Design review: a minibinder against a CdiI immunity protein

The target is a CdiI immunity protein domain-containing protein from Bacillota, possibly a single domain of it. Its binding site combines helices and loops, with aromatic and nonpolar side chains among charged, mostly acidic ones.

Target sequence: MKEIINENQLINLRYFFECYFNVSANYSELDMIVTEYKENESKEYIEGLKSEIELILKINDIELMNNFIKKYAMRNMKYNKIIELLHHIKNNI

Starting binder, 92 residues: GYEGLFAEMLDMLRDIVRNGPGAEIPLEEEVNEDIYEAIAANLLKLYLEFVAEMEAAKGQMSEAEVEEAVEQLRPKARRAAQVNVSLFRRRQ

The predicted pose of the binder on its target:
Amino acid sequence: MKEIINENQLINLRYFFECYFNVSANYSELDMIVTEYKENESKEYIEGLKSEIELILKINDIELMNNFIKKYAMRNMKYNKIIELLHHIKNNI
Amino acid sequence: GYEGLFAEMLDMLRDIVRNGPGAEIPLEEEVNEDIYEAIAANLLKLYLEFVAEMEAAKGQMSEAEVEEAVEQLRPKARRAAQVNVSLFRRRQ
């Protein structure tokens, strides 16, 4: 049975996109953005973000990923770029 | 209510651009109309998403619950503005 995930389980990922990786953010700035996040957010928020990235990657719902990125990061990204983005965030926070 | 909230968020942005916490760089040299507009667009998106969530819950929230939701949005909006100002300054 495939697990179903909704946006309410991804509140820390939503917060990351809305505050750190949004319309004004450049993809080439991702390392700097992750560093800013890590330096300014609590350990509890960081651990929540890691868990949510693991969850969204495990479920691997392409439509959910596309809609989530479009809605909260205000951009259209190819699937492989979304995966790269999520792994980069997870591995560096 | 939240009818004046976006104007408040824009006032907050102007304050951060001019006087923001830890900002010691002359802001008039770093921030131009295009940078301000980009950050304001992000705040508008936060506001519009908030409005959509409030409209979806219309009739199911007390005045106190609406006020609490507004209070939860304010620090998020401030953080987004601070991060974006910081990113633009680092690009200089």

All structures here are computed, and every verdict on binding comes from a prediction, with nothing measured.

The binder engages through its second and third helices. Helix 2 meets target R14, E18, N22, K71, Y72 and M74. Helix 3 lies across target Y15, C19, Y20, M32 and I33, and its basic residues pair with target E18, E29, E36 and E41. Each variant is made from the incumbent, the best design so far, and compared with it.

1. E49->D is predicted to strengthen binding greatly. Binder E49 forms a salt bridge with target K71 and rests against Y72. The shorter aspartate gives up both and sits near target E18, a like charge, so the contacts do not explain the gain. This variant becomes the incumbent, and D49 is carried forward.

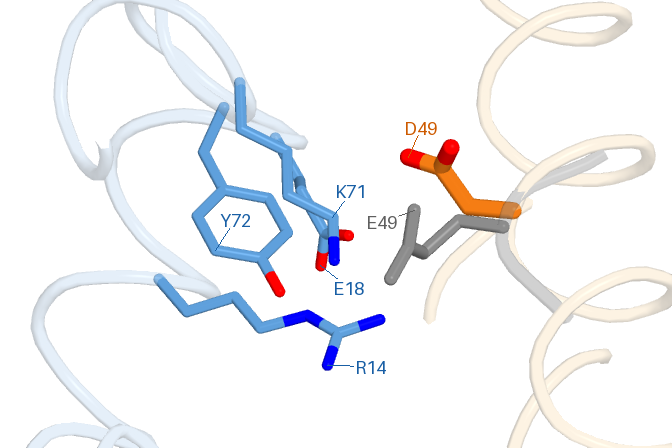
E49->D, with the old side chain in gray, the new in orange, and target R14, E18, K71 and Y72 in blue. Here and below, any dashes link polar atoms that lie close in one sampled model; some don't hold up in repeat predictions, and the text doesn't count them.

2. A38->S + N42->S + R79->M + R90->K is predicted to weaken binding sharply. In the incumbent, binder A38 grazes target S24, N42 hydrogen-bonds to target N22 and S24, and R79 and R90 pair with target E41 and E36, respectively. The variant cannot be placed reliably on the target. Losing the charge at 79 is a plausible cause, but no substitution is isolated.

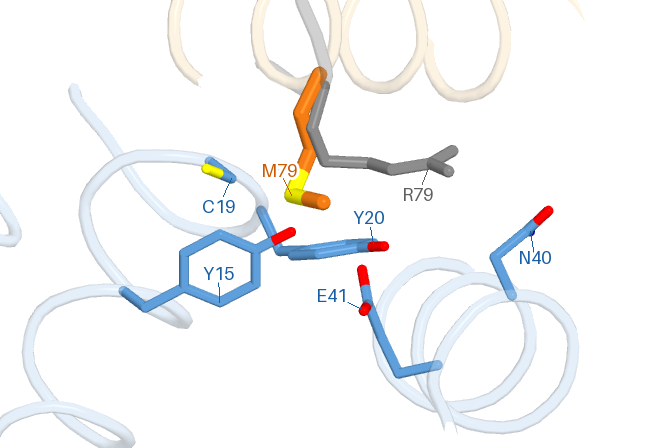
R79->M, overlaid on the incumbent's pose beside target C19, Y20 and E41.

3. K45->R is predicted to impair binding. Both side chains touch target M74, but only lysine hydrogen-bonds to the backbone of target K71. Since the charge is unchanged, the bulkier arginine tip probably fits that backbone less well.

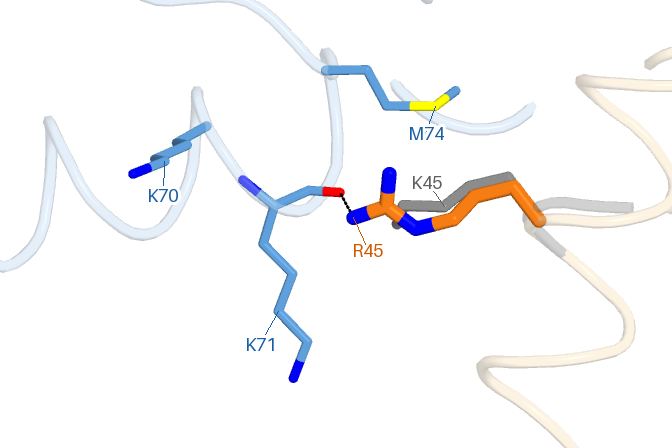
K45->R near target K70, K71 and M74.

4. With D49->V, binding is predicted to weaken greatly. Valine removes the like-charge pairing with target E18 and contacts M74 instead. Elsewhere, binder S86 gains a hydrogen bond to target E36 and binder R90 a salt bridge to target E39, while binder K45 and R91 lose their bonds to the target backbone. Those losses may outweigh the gains.

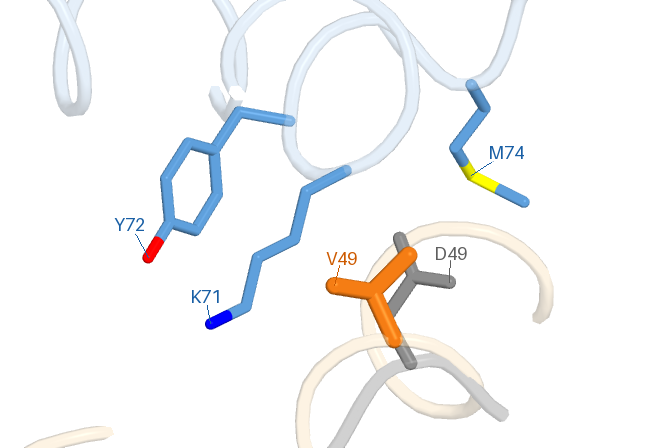
D49->V near target K71, Y72 and M74, with the old binder laid onto the new pose.

5. N42->E + A80->V + L87->I + R91->L is predicted to impair binding severely, and the variant's placement is uncertain. In the incumbent, binder A80 sits against target C19 and binder L87 against target I33, while R91 bonds to target E29 and the S24 backbone. Leucine at 91 can make neither polar link, and glutamate at 42 adds an acid to an acidic site. Either could contribute.

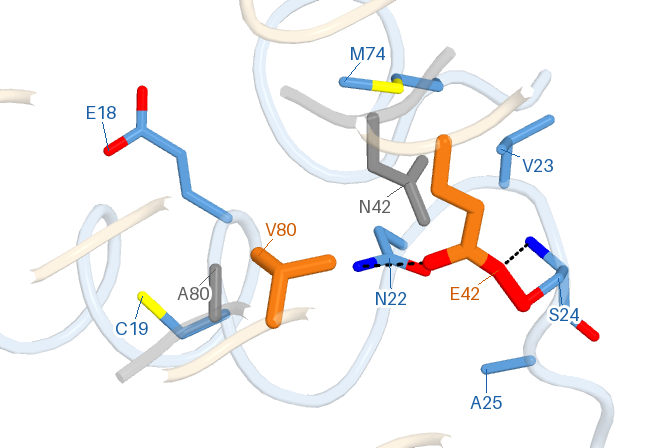
N42->E + A80->V with target E18, C19, N22 and S24.

6. N42->D + D49->N + V83->F + R90->D is predicted to weaken binding markedly. No dependable complex emerges, so explanations rest on the old contacts. Aspartate at 90 would face target E36, the arginine's former partner, and phenylalanine at 83 might crowd target Y20. The effects at 42 and 49 cannot be separated from these.

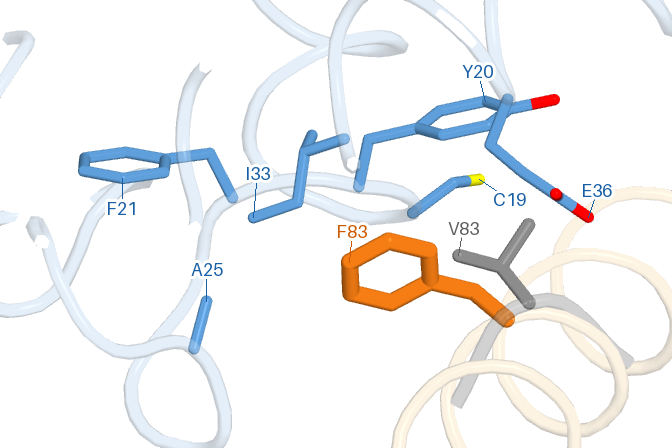
V83->F, superimposed on the incumbent's pose near target Y20, I33 and E36.

7. V83->I is predicted to weaken binding. Isoleucine keeps valine's contact with target Y20 and reaches nothing new, while binder R79 loses touch with target C19. The extra bulk on a side chain branched near the backbone may disturb its neighbor one turn away.

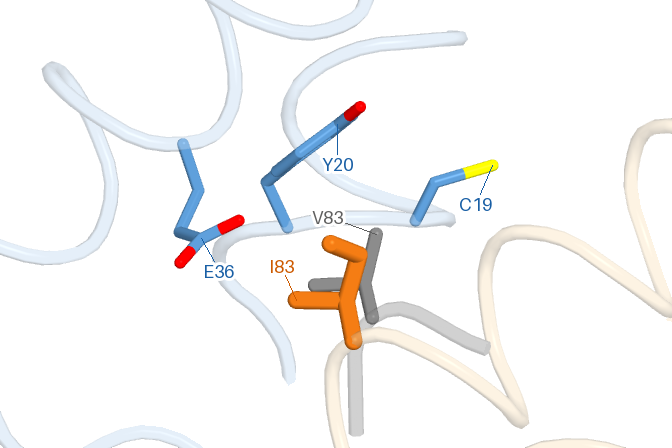
V83->I beside target C19, Y20 and E36.

8. D34->N + A38->T + R78->K + A80->F is predicted to impair binding. Binder positions 34 and 78 have no lasting target contact before or after, and 38 loses its slight touch on target S24. Phenylalanine at 80 reaches target E18 as well as C19, and binder F88 settles against target S24. These added contacts do not account for the decline.

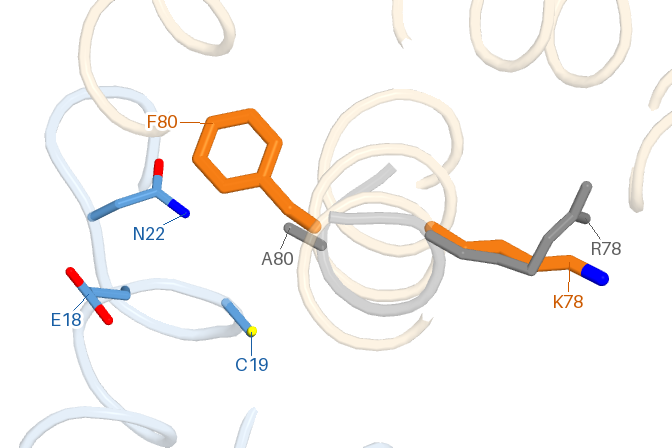
R78->K + A80->F with target E18, C19 and N22.

9. R79->Y alone is predicted to weaken binding drastically. The arginine lies along target C19 and Y20 and ends in a salt bridge with E41, whereas the tyrosine variant has no trustworthy placement. The position likely needs both the flexible stem and the positive tip, and a neutral ring supplies neither.

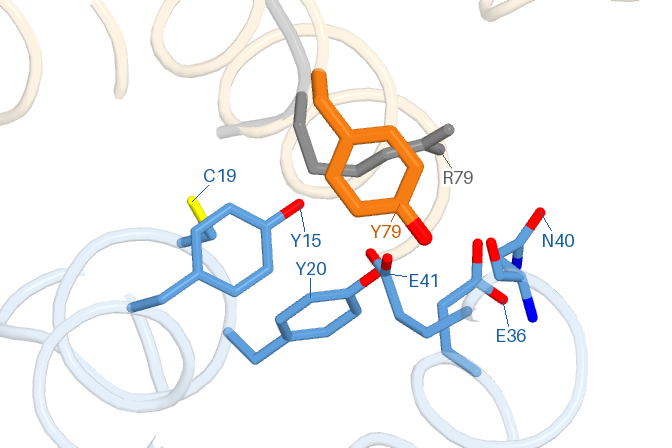
R79->Y, laid onto the incumbent's pose among target C19, Y20, N40 and E41.

10. L46->M is predicted to leave binding about the same. Methionine rests against target E18 as leucine does, and binder F88 gains contact with target S24. Either nonpolar side chain appears adequate, and the incumbent keeps L46.

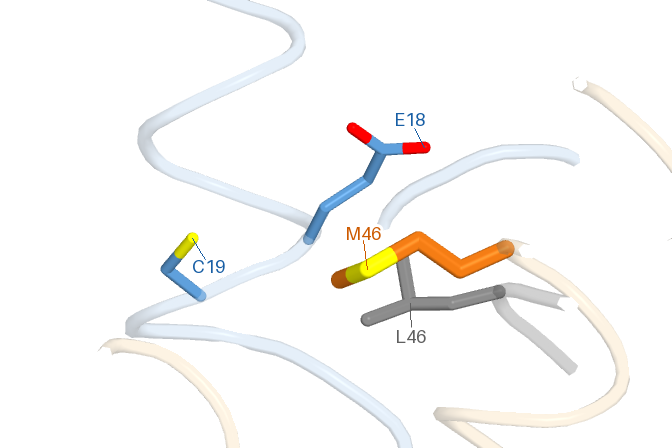
L46->M next to target E18 and C19.

11. For E53->K + R79->Y + L87->M + R90->Y, the prediction is greatly impaired binding. The substitutions remove the side chains that form salt bridges with target R14, E41 and E36, and replace the leucine against I33. The new contacts are uncertain. R79->Y, damaging by itself, could be enough to explain the result.

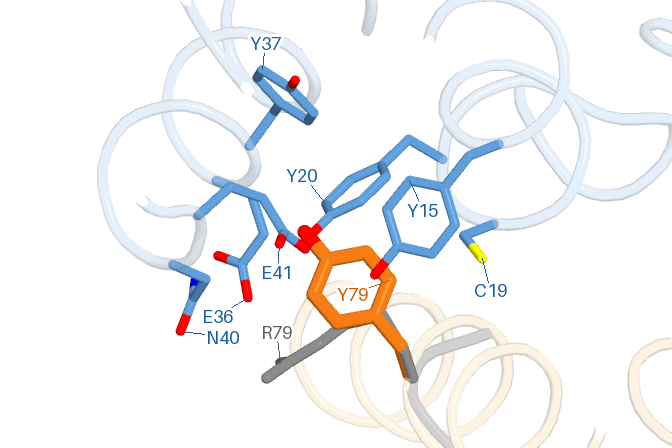
R79->Y, overlaid on the incumbent's pose near target Y20, E36, Y37 and E41.

12. N42->D + K45->R + E53->K + K76->E is predicted to weaken binding severely, leaving no well-defined complex. Binder E53 normally pairs with target R14, while binder K76 pairs with target E18 and lies against Y15 and C19. Reversing both charges would set like against like in those pairs, probably compounding the cost of K45->R.

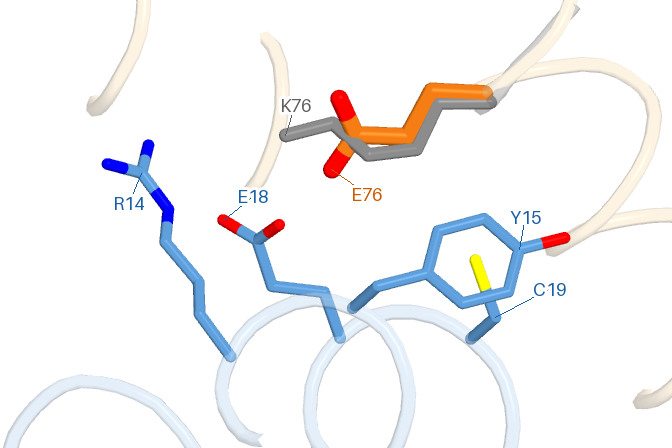
K76->E, placed on the incumbent's pose beside target R14, Y15, E18 and C19.

13. A80->M + L87->I + R90->M + R91->A is predicted to impair binding greatly. Nonpolar contact persists: binder M80 meets target C19, I87 spreads from target I33 to E29 and M32, and M90 stays on target M32. Binder V83 also reaches target E36, and binder N84 bonds to the target C19 backbone. However, the arginines' links to target E36, E29 and the S24 backbone are gone, which suggests that the added contacts cannot replace them.

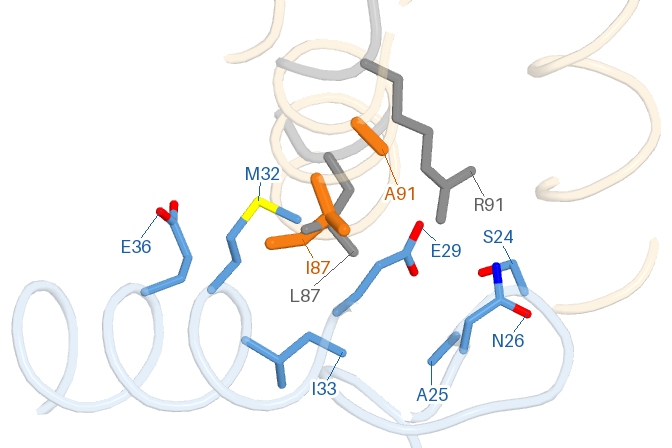
L87->I + R91->A with target S24, E29, M32 and I33.

14. Binding is predicted to weaken sharply with Y36->F + N42->L + A80->F + R91->K. Binder position 36 stays off the interface. L42 touches target S24 without asparagine's hydrogen bonds, F80 reaches target N22 as well as C19, and K91 keeps the salt bridge to target E29 and meets M32 but loses the S24 backbone bond. Binder R79, S86 and R90 gain polar contacts, while binder K45 loses its backbone bond and L46 and D49 part from target E18. A loosened helix 2 may be the cost.

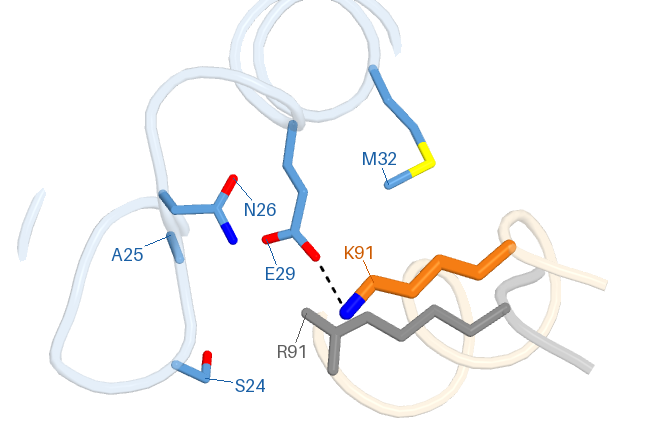
R91->K near target S24, E29 and M32.

15. D49->M + R79->F + V83->E + N84->I is predicted to impair binding heavily, and how the variant would sit is unclear. Phenylalanine cannot keep the salt bridge to target E41, and glutamate puts a charge where valine meets target Y20. Both are plausible liabilities, though binder D49 and N84, which touches target S24, change too.

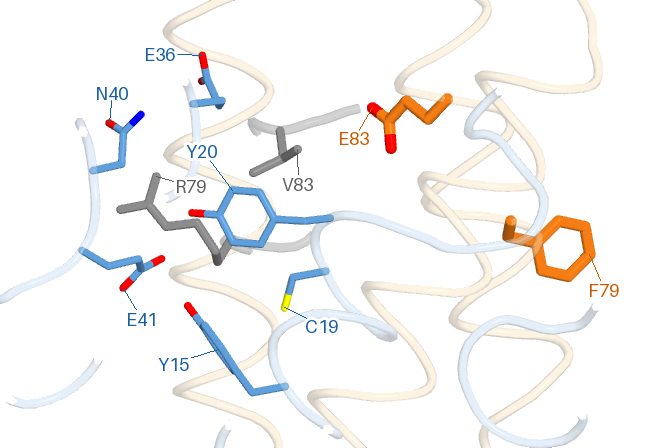
R79->F + V83->E, laid onto the incumbent's pose near target Y20, E36 and E41.

16. N42->R + L46->H + E53->K + V83->L is predicted to weaken binding greatly. Without a credible model of the complex, the cause stays open. Lysine at 53 would confront target R14, and arginine at 42 may be too long to bond to target N22 and S24. The side chains against target E18 and Y20 also change.

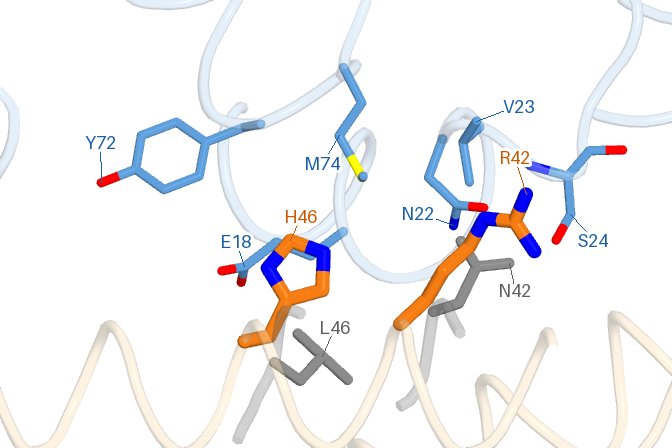
N42->R + L46->H, superimposed on the incumbent's pose with target E18, N22 and S24.

17. L46->I + E53->Y + K76->I + S86->A is predicted to impair binding severely, with no reliable placement. Neutral residues at 53 and 76 cannot form the salt bridges to target R14 and E18. That seems a likelier cause than reshaping binder L46 or replacing S86, which only brushes target E36.

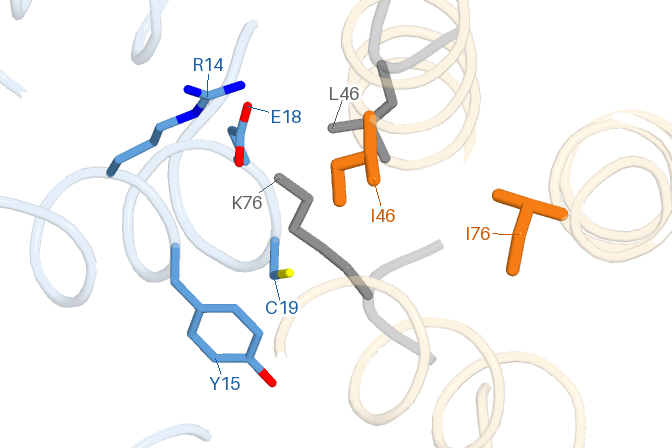
L46->I + K76->I, overlaid on the incumbent's pose beside target R14, Y15, E18 and C19.

18. R18->Y + N32->L + L48->R + V83->M is predicted to improve binding. Binder positions 18, 32 and 48 make no persistent target contact in either design. Methionine at 83 keeps valine's contact with target Y20 and extends to I33 and E36, and binder F88 gains contact with target S24. The long, unbranched side chain plausibly fills this patch better, although its contribution is not isolated. All four substitutions are carried forward.

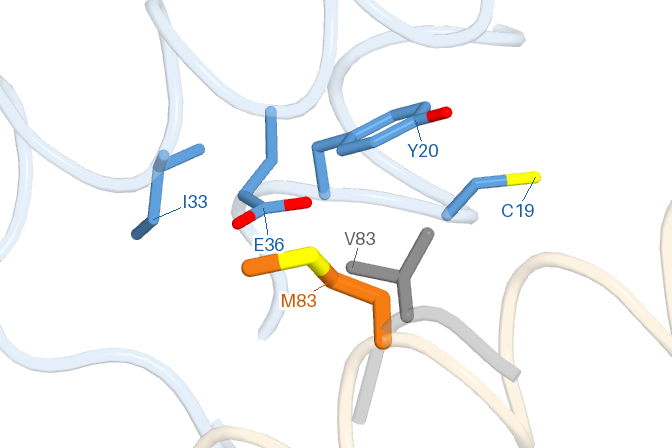
V83->M among target C19, Y20, I33 and E36.

The best design overall is variant 18, carrying R18->Y + N32->L + L48->R + E49->D + V83->M. It is predicted to bind far more strongly than the starting design, and its interface is modelled with confidence.

Final sequence: GYEGLFAEMLDMLRDIVYNGPGAEIPLEEEVLEDIYEAIAANLLKLYRDFVAEMEAAKGQMSEAEVEEAVEQLRPKARRAAQMNVSLFRRRQ

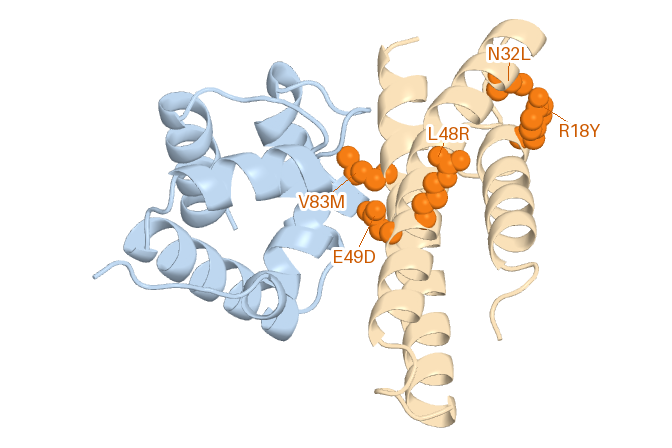
The whole final complex, with the target in pale blue, the binder in pale orange, and side chains that differ from the start as orange spheres.

The predictions favor a binder whose helix 3 presents long, basic side chains to the target's acids: K76 to target E18, R79 to E41, R90 to E36 and R91 to E29. The evidence is clearest for R79, the only one changed alone. Between them, the favored binder residues are nonpolar, with alanine at 80 against target C19, methionine at 83 across target Y20 and I33, and leucine at 87 against target A25, E29 and I33.

On binder helix 2, the predictions favor lysine over arginine at 45, accept leucine or methionine at 46, and strongly prefer aspartate to glutamate or valine at 49. Binder N42 and E53 supply polar links that look worth keeping, though they change only in combinations. The substitutions to avoid are tyrosine at 79, isoleucine at 83 and, on evidence from combined changes, larger residues at 80 and any that neutralize or reverse the best design's salt bridges.